The target is the major tail protein, with this sequence: MADDILMPPDSAQLVTTLARDWAFQVNTSTTAEPEWIFVNGLSKVGPTTDQTKQDDGDIHSGGYKSQLATAIGANVEIEGLRKGTLAGVALTPDPGQEFLRAKGRQIGYANIAHVRYWRTDALPDAMEAQVTVEWKDGTEDKEGLQTFTCTLTGRGKPKEIAKPKATP

The starting design is a 65-residue minibinder: SHLRYPGIRIAEREAERTLRRLRRAGRPEAERSIPVRYDGFPWEATVTLESLEAFIRAAREAARQ

Predicted starting complex, target first:
Amino acid sequence: MADDILMPPDSAQLVTTLARDWAFQVNTSTTAEPEWIFVNGLSKVGPTTDQTKQDDGDIHSGGYKSQLATAIGANVEIEGLRKGTLAGVALTPDPGQEFLRAKGRQIGYANIAHVRYWRTDALPDAMEAQVTVEWKDGTEDKEGLQTFTCTLTGRGKPKEIAKPKATP
Amino acid sequence: SHLRYPGIRIAEREAERTLRRLRRAGRPEAERSIPVRYDGFPWEATVTLESLEAFIRAAREAARQ
């Protein structure tokens, strides 16, 4: 019977969450003491996980793939609009965007950025990580604003952190 | 038509719309986003009433030359 299908529990205690709100910062310091700045203009902060897999099937797999995950990559994709501040006749680009954009033009260890990102809603997620940086400017349309995508590939395990607090 | 200063363009319609929004806000610190073209690329810029009026004046002065 259709009404016998397993249904998720009715959960008056669950809170509906809509689009995820995130804050994202990059460390601009070259010393041991961090200097965190926001990367503004973001429309998406998307943490993802990928896996390295190894085939562990044998003749008993029945022709179906059998795989075991052997490593985990923690990545973050961010997207947004190029932003600046117009003060009279000077346009100052967002410093966080410019820092990541500059990192994306470098190679080796110079390409690595130190970042942290956390949910700004009631959900607890907050992470700190070392990442490689790939910056891509989006394609403009005739009336659209300049977009960008920045792909951040994790170097090692991200550190779970307490959400940063505003300093008095 | 566009308001032009070297490296920066703002469409006059966008400037007029944004000025109206800033004036309706009634506070000098109010900020609005406006599309600009900077060095040939489209950007989103943050402006206050004062900063947008300053740009308009500078662009019109530059056009007289």
């Amino acid at each position: 019977m259709a009404d016998d299908i397993l249904m998720p529990p009715d959960s008056a205690q669950l809170v509906t969450t809509l689009a995820r709100d995130w804050a994202f910062q990059v460390n601009t310091s070259t010393t041991a003491e961090p200097e965190w700045i926001f990367v503004n203009g973001l429309s998406k902060v998307g943490p993802t996980t990928d896996q390295t897999k190894q085939d562990d099937g044998d003749i008993h797999s029945g022709g179906y793939k059998s795989q075991l995950a052997t490593a985990i990559g923690a990545n973050v994709e961010i997207e947004g609009l190029r932003k600046g501040t117009l003060a009279g006749v000077a346009l100052t680009p967002d410093p966080g965007q410019e820092f990541l954009r500059a990192k994306g033009r470098q190679i080796g260890y110079a390409n690595i950025a130190h970042v942290r990102y956390w949910r700004t809603d009631a959900l607890p997620d907050a992470m700190e990580a070392q990442v490689t940086v790939e910056w891509k400017d989006g394609t403009e349309d005739k009336e659209g604003l300049q977009t960008f995508t920045c792909t951040l590939t994790g170097r090692g395990k991200p550190k779970e952190i307490a959400k940063p607090k505003a300093t008095p | 038509s566009h308001l032009r200063y070297p490296g920066i363009r703002i469409a006059e319609r966008e400037a007029e719309r944004t000025l109206r929004r800033l004036r309706r806000a009634g506070r000098p610190e109010a900020e609005r986003s406006i599309p600009v073209r900077y060095d040939g690329f489209p950007w989103e810029a943050t402006v206050t009433l004062e900063s947008l009026e300053a740009f308009i004046r500078a662009a019109r002065e530059a056009a007289r030359q």

The site consists mainly of strand residues, spanning target L81 to P93 together with E140 and G144 to Q146. Binder strand 4 pairs with the target backbone at R82, G84 and L86, while binder side chains cover the hydrophobic target residues L86, V89, L91 and P93. All structures and binding outcomes here are computed, and none is measured.

The first variant is V36I/Y38I/F41K. Binder Y38 rests on target L91, which binder V36 only grazes, and binder F41 brushes target E140 and Q146. With these swaps in place, the binder is predicted to bind worse than the parent sequence, meaning the best design so far. No reliable pose emerges, so lost aromatic cover of target L91 is only a possible cause.

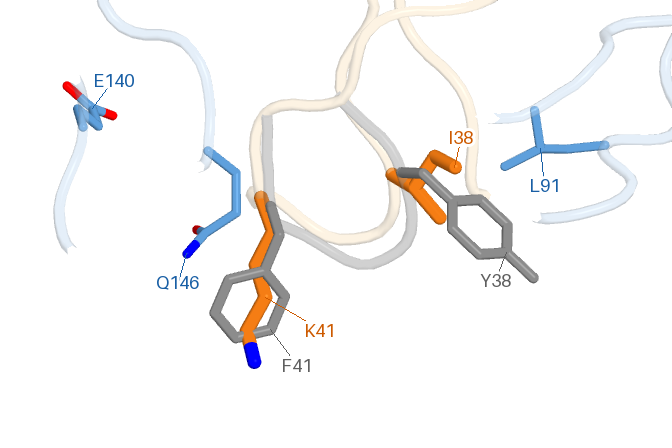
Y38I and F41K near target L91, E140 and Q146, with old side chains gray, new ones orange and target residues blue. Dashes in these pictures mark polar contacts in a single prediction; some don't hold up in repeat predictions, and the text doesn't count them.

Y5A/Y38M/F55A replaces three binder aromatics: Y5 on target V89, Y38 on target L91, and F55 on target L86, G88 and V89. This variant loses predicted affinity and cannot be placed with confidence. Removing so much hydrophobic surface may be responsible, although no swap can be singled out.

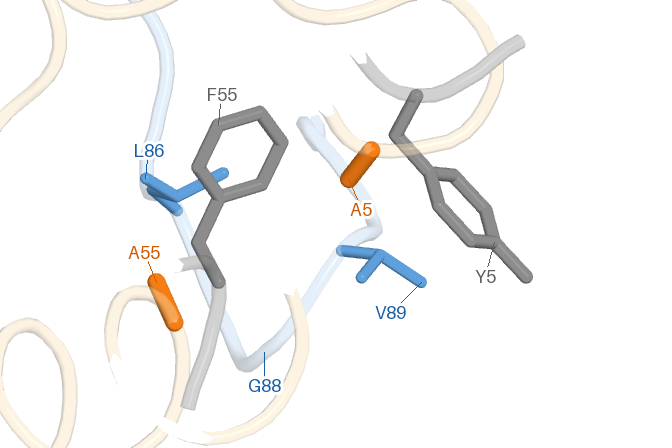
F55A and Y5A beside target L86, G88 and V89.

Y5H changes only the strand 1 tyrosine lying against target V89. After this swap, the binder is expected to bind about as before, and the parent sequence stays. Histidine keeps the contact, suggesting that a smaller ring suffices, and binder I8 now meets target A90.

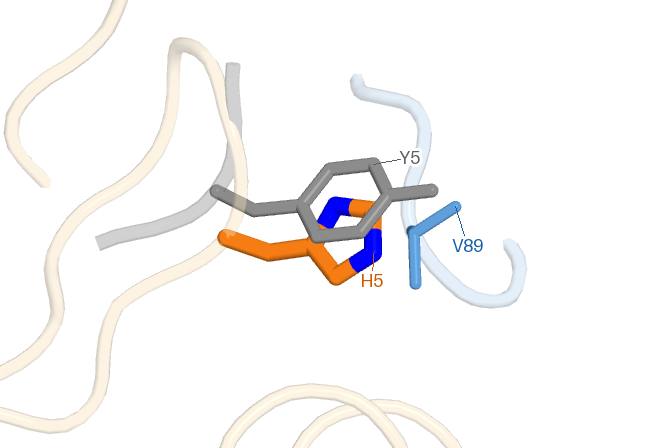
Y5H beside target V89.

Y5E/R37H/S51T alters the same tyrosine along with binder R37, which forms a salt bridge with target E140, and binder S51, which hydrogen-bonds to the backbone of target L86. The variant's modelled engagement with the target fades. Its pose is uncertain, but a charge beside target V89 or the disturbance of either polar link could be costly.

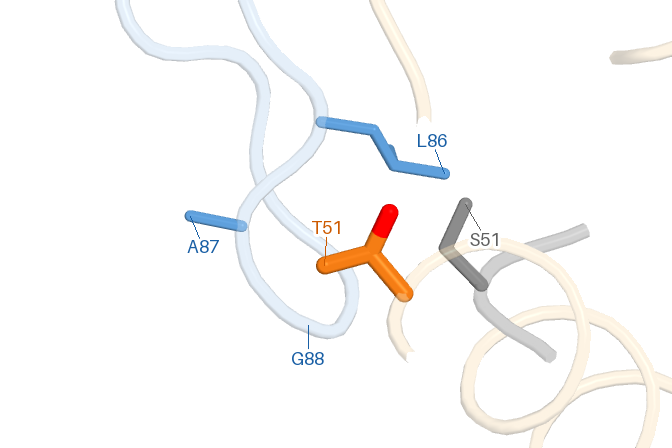
S51T near target L86, A87 and G88.

S51Q isolates the helix 2 serine that bonds to the backbone of target L86. Set against the parent sequence, this variant is a weaker binder in the prediction. No dependable pose is found; glutamine may be too long to make the same close hydrogen bond.

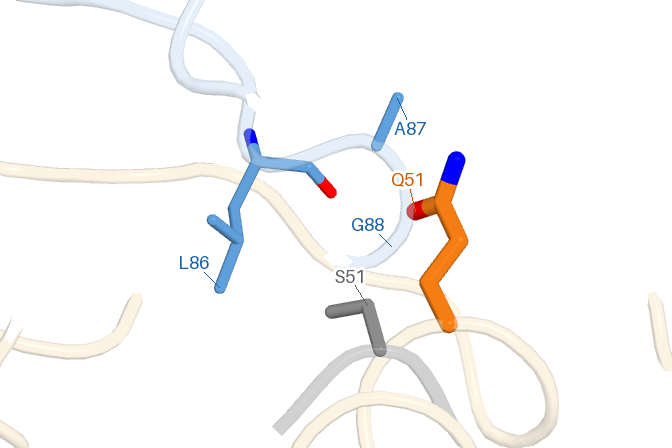
S51Q near target L86, A87 and G88.

Y5L/A54V/F55V surrounds the target loop, where binder Y5 meets target V89, binder A54 skims target G88, and binder F55 covers both of these and target L86. Introducing these swaps lowers predicted affinity and leaves the pose unresolved. Branched aliphatic side chains may cover the loop less well than rings, and valine is also a poor helix former.

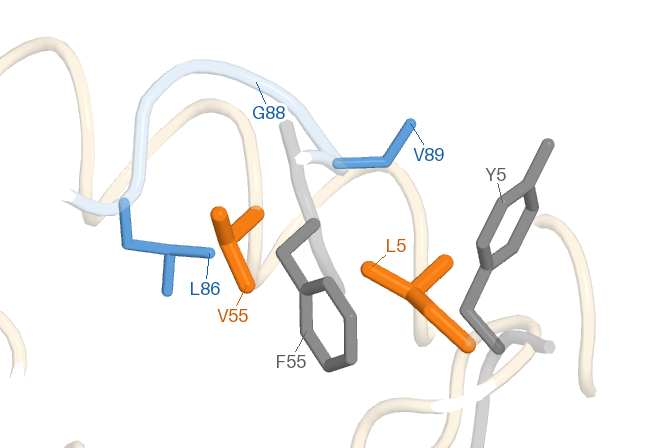
F55V and Y5L beside target L86, G88 and V89.

E14D/Y38W/F41V combines a helix 1 position lacking steady target contact with binder Y38, on target L91, and binder F41, at the fringe of target E140 and Q146. With these swaps, the binder is predicted to bind better, and the variant becomes the parent sequence. Binder W38 spans target L91 and P93, and binder V41 settles against target Q146. Binder I8, P35 and V36 also gain contact with target V89, L145 and L91, respectively. The broader indole plausibly suits this hydrophobic patch, but its contribution is not isolated.

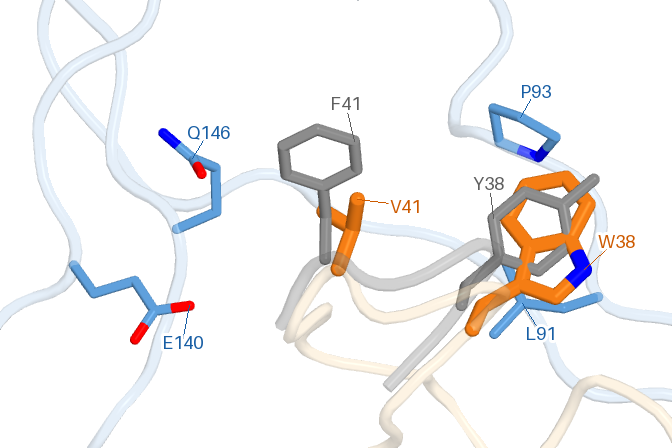
Y38W and F41V with target L91, P93, E140 and Q146.

W43F changes the strand 4 tryptophan that lies against target R82, K83, L91 and P93. The variant gains predicted affinity and is carried forward. Phenylalanine keeps those partners, although binder P35, V41 and P42 lose their packing against target L145, Q146 and E140, respectively. The contacts do not explain the gain; perhaps the smaller ring fits more easily beside binder W38.

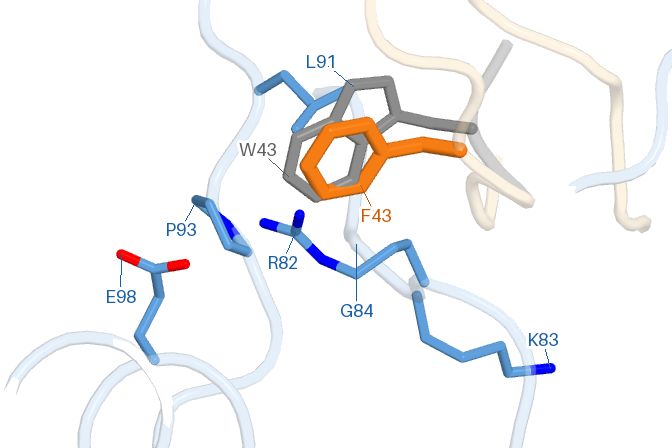
W43F among target R82, K83, L91 and P93.

E44Q/A45L/T46W rewrites the pairing strand. Binder E44 bonds backbone to backbone with target R82 and G84 and forms a salt bridge with target K83. Binder A45 lightly touches target G84, L86 and L91, and binder T46 pairs with target G84 and L86. After these swaps, the binder is expected to bind far more loosely. No pose is trustworthy, but the added bulk may keep the strands apart.

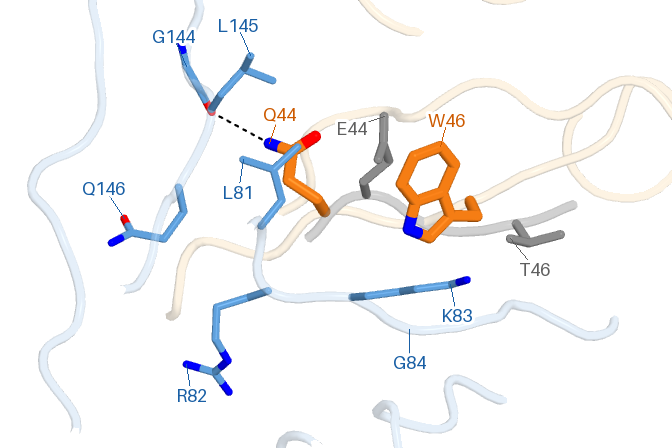
E44Q and T46W near target R82, K83, G84 and L145.

Y5H returns on the updated parent sequence, whose tyrosine still rests on target V89. Predicted engagement remains roughly steady, and the swap is not kept. Histidine again holds the contact, suggesting that either ring serves, although binder I8 and V36 slip away from target V89 and L91.

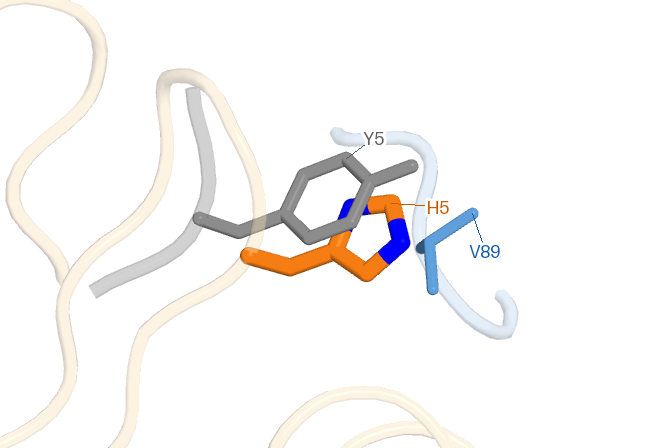
Y5H next to target V89.

A45G removes the strand 4 methyl group that just reaches target G84, L86 and L91. Compared with the parent sequence, the variant is predicted to be a much weaker binder. Glycine grazes only target G84, and binder V36 loses target L91, though binder I8 and P42 gain target A90 and E140. The methyl may fill a small space, and glycine's flexibility may also loosen the strand.

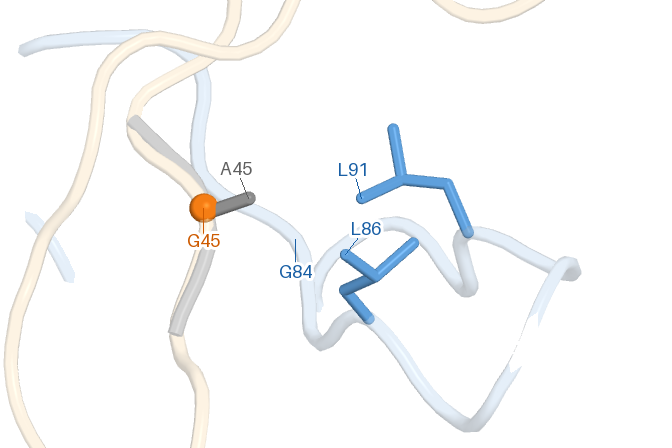
A45G with target G84, L86 and L91.

I8V/F43V/A58Y alters binder I8, which lies against target V89, binder A58, which scarcely reaches it, and binder F43, which covers target R82, K83, L91 and P93. Introducing these swaps sharply lowers computed affinity, and no convincing pose results. Losing the central ring is a plausible cause, as is crowding by the new tyrosine.

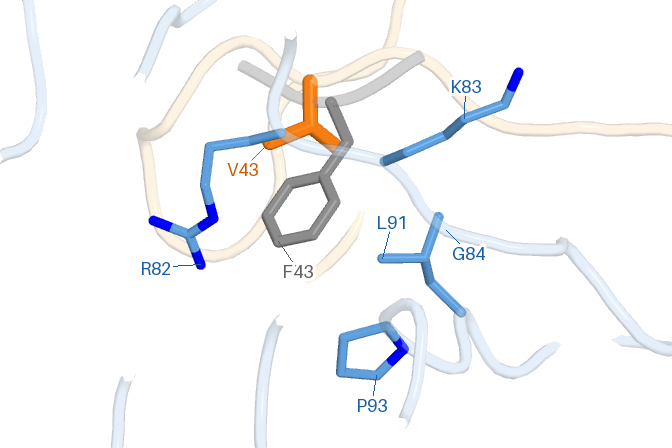
F43V among target R82, K83, L91 and P93.

P42T replaces the strand 4 proline that sits against target Q146. With threonine in place, the binder is predicted to bind far better, making this the new parent sequence. Binder T42 contacts target G144 and L145 and restores a backbone hydrogen bond to target Q146 seen in the starting design. Binder P35 regains target L145, and binder V41 meets target R82 and Q146. Threonine favors strand geometry and has the amide hydrogen that proline lacks, so it probably makes the pairing more regular.

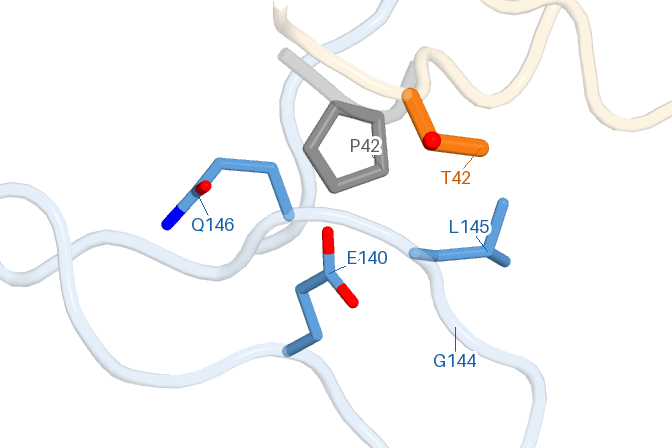
P42T with target E140, G144, L145 and Q146.

E44Q/V47F/S51V changes binder E44, the salt-bridge partner of target K83, and binder V47 and S51, which meet target L86 through packing and a hydrogen bond, respectively. The variant suffers a large loss of predicted affinity. Binder Q44 keeps its backbone pairing but not the salt bridge. Binder F47 and V51 both touch target L86, yet the hydrogen bonds to it from binder positions 46 and 51 vanish, and binder F55 leaves target G88. The new packing apparently cannot replace these polar links, though the swaps' effects are inseparable.

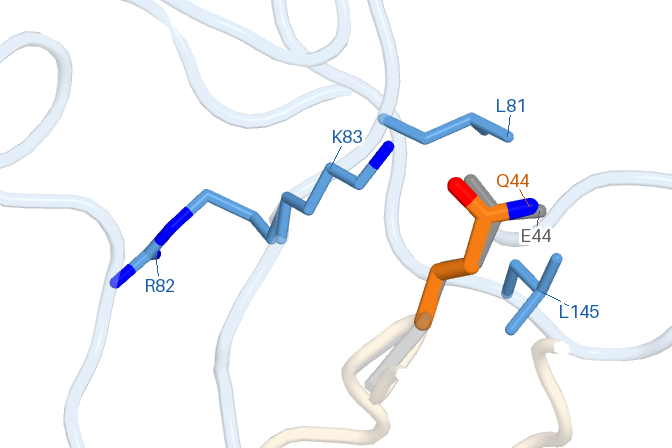
E44Q near target L81, R82, K83 and L145.

P35T replaces the strand 3 proline resting on target L145. After this swap, the binder is expected to bind more loosely. Threonine keeps that contact, but binder V41 loses target R82, suggesting that proline's rigidity helps position the neighboring strand.

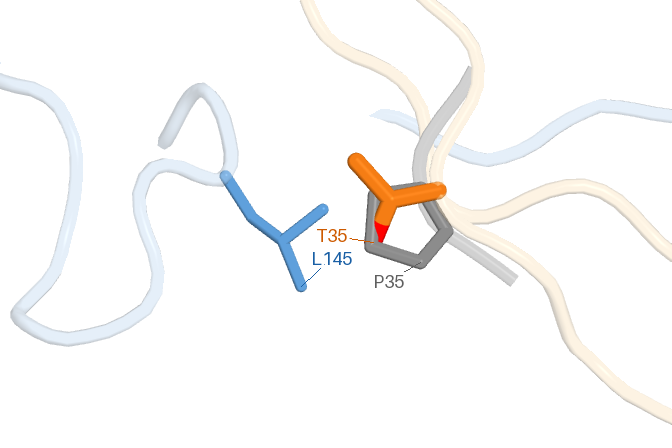
P35T beside target L145.

P35M puts a long, flexible side chain in place of the same proline on target L145. The variant's computed engagement weakens. Methionine only brushes target L145, and binder T42 loses contact with it, again consistent with proline maintaining the local shape.

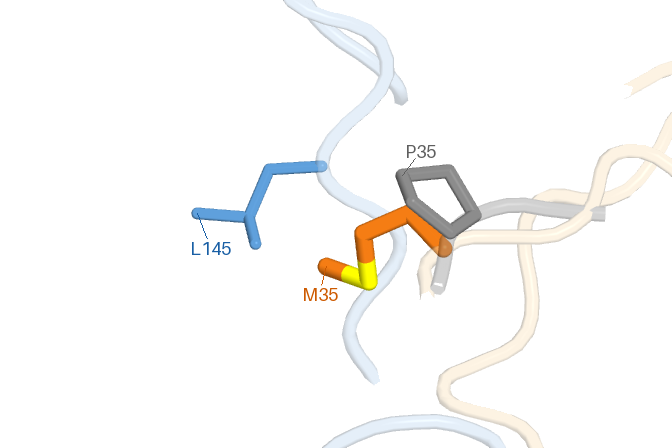
P35M beside target L145.

The best design overall carries E14D/Y38W/F41V/P42T/W43F. It has a confidently modelled interface and is predicted to bind far better than the starting design: SHLRYPGIRIAERDAERTLRRLRRAGRPEAERSIPVRWDGVTFEATVTLESLEAFIRAAREAARQ

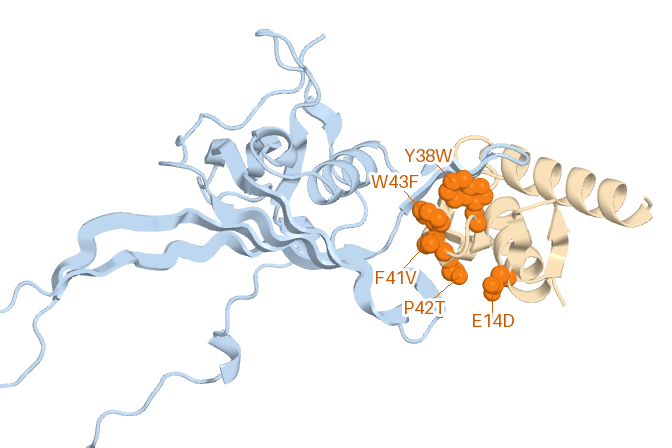
The final complex, with the target pale blue, the binder pale orange and the changed side chains as orange spheres.

The predictions favor a binder whose strand 4 pairs with the target backbone through T42, E44 and T46, with a small alanine at position 45. Around this strand, they favor binder F43 and, less certainly, W38 over target L91 and P93, binder F55 over target L86 to V89, tyrosine or histidine at binder position 5, and binder P35 against target L145. The favored design also retains the hydrogen bond from binder S51 to target L86 and the salt bridges from binder E44 and R37 to target K83 and E140. In the binder, the predictions argue against proline at 42, glycine at 45, glutamine at 51, and threonine or methionine at 35. On the weaker evidence of combined swaps, they also discourage added bulk at 45 to 47 and the replacement of aromatics at 38, 43 or 55 with aliphatic side chains.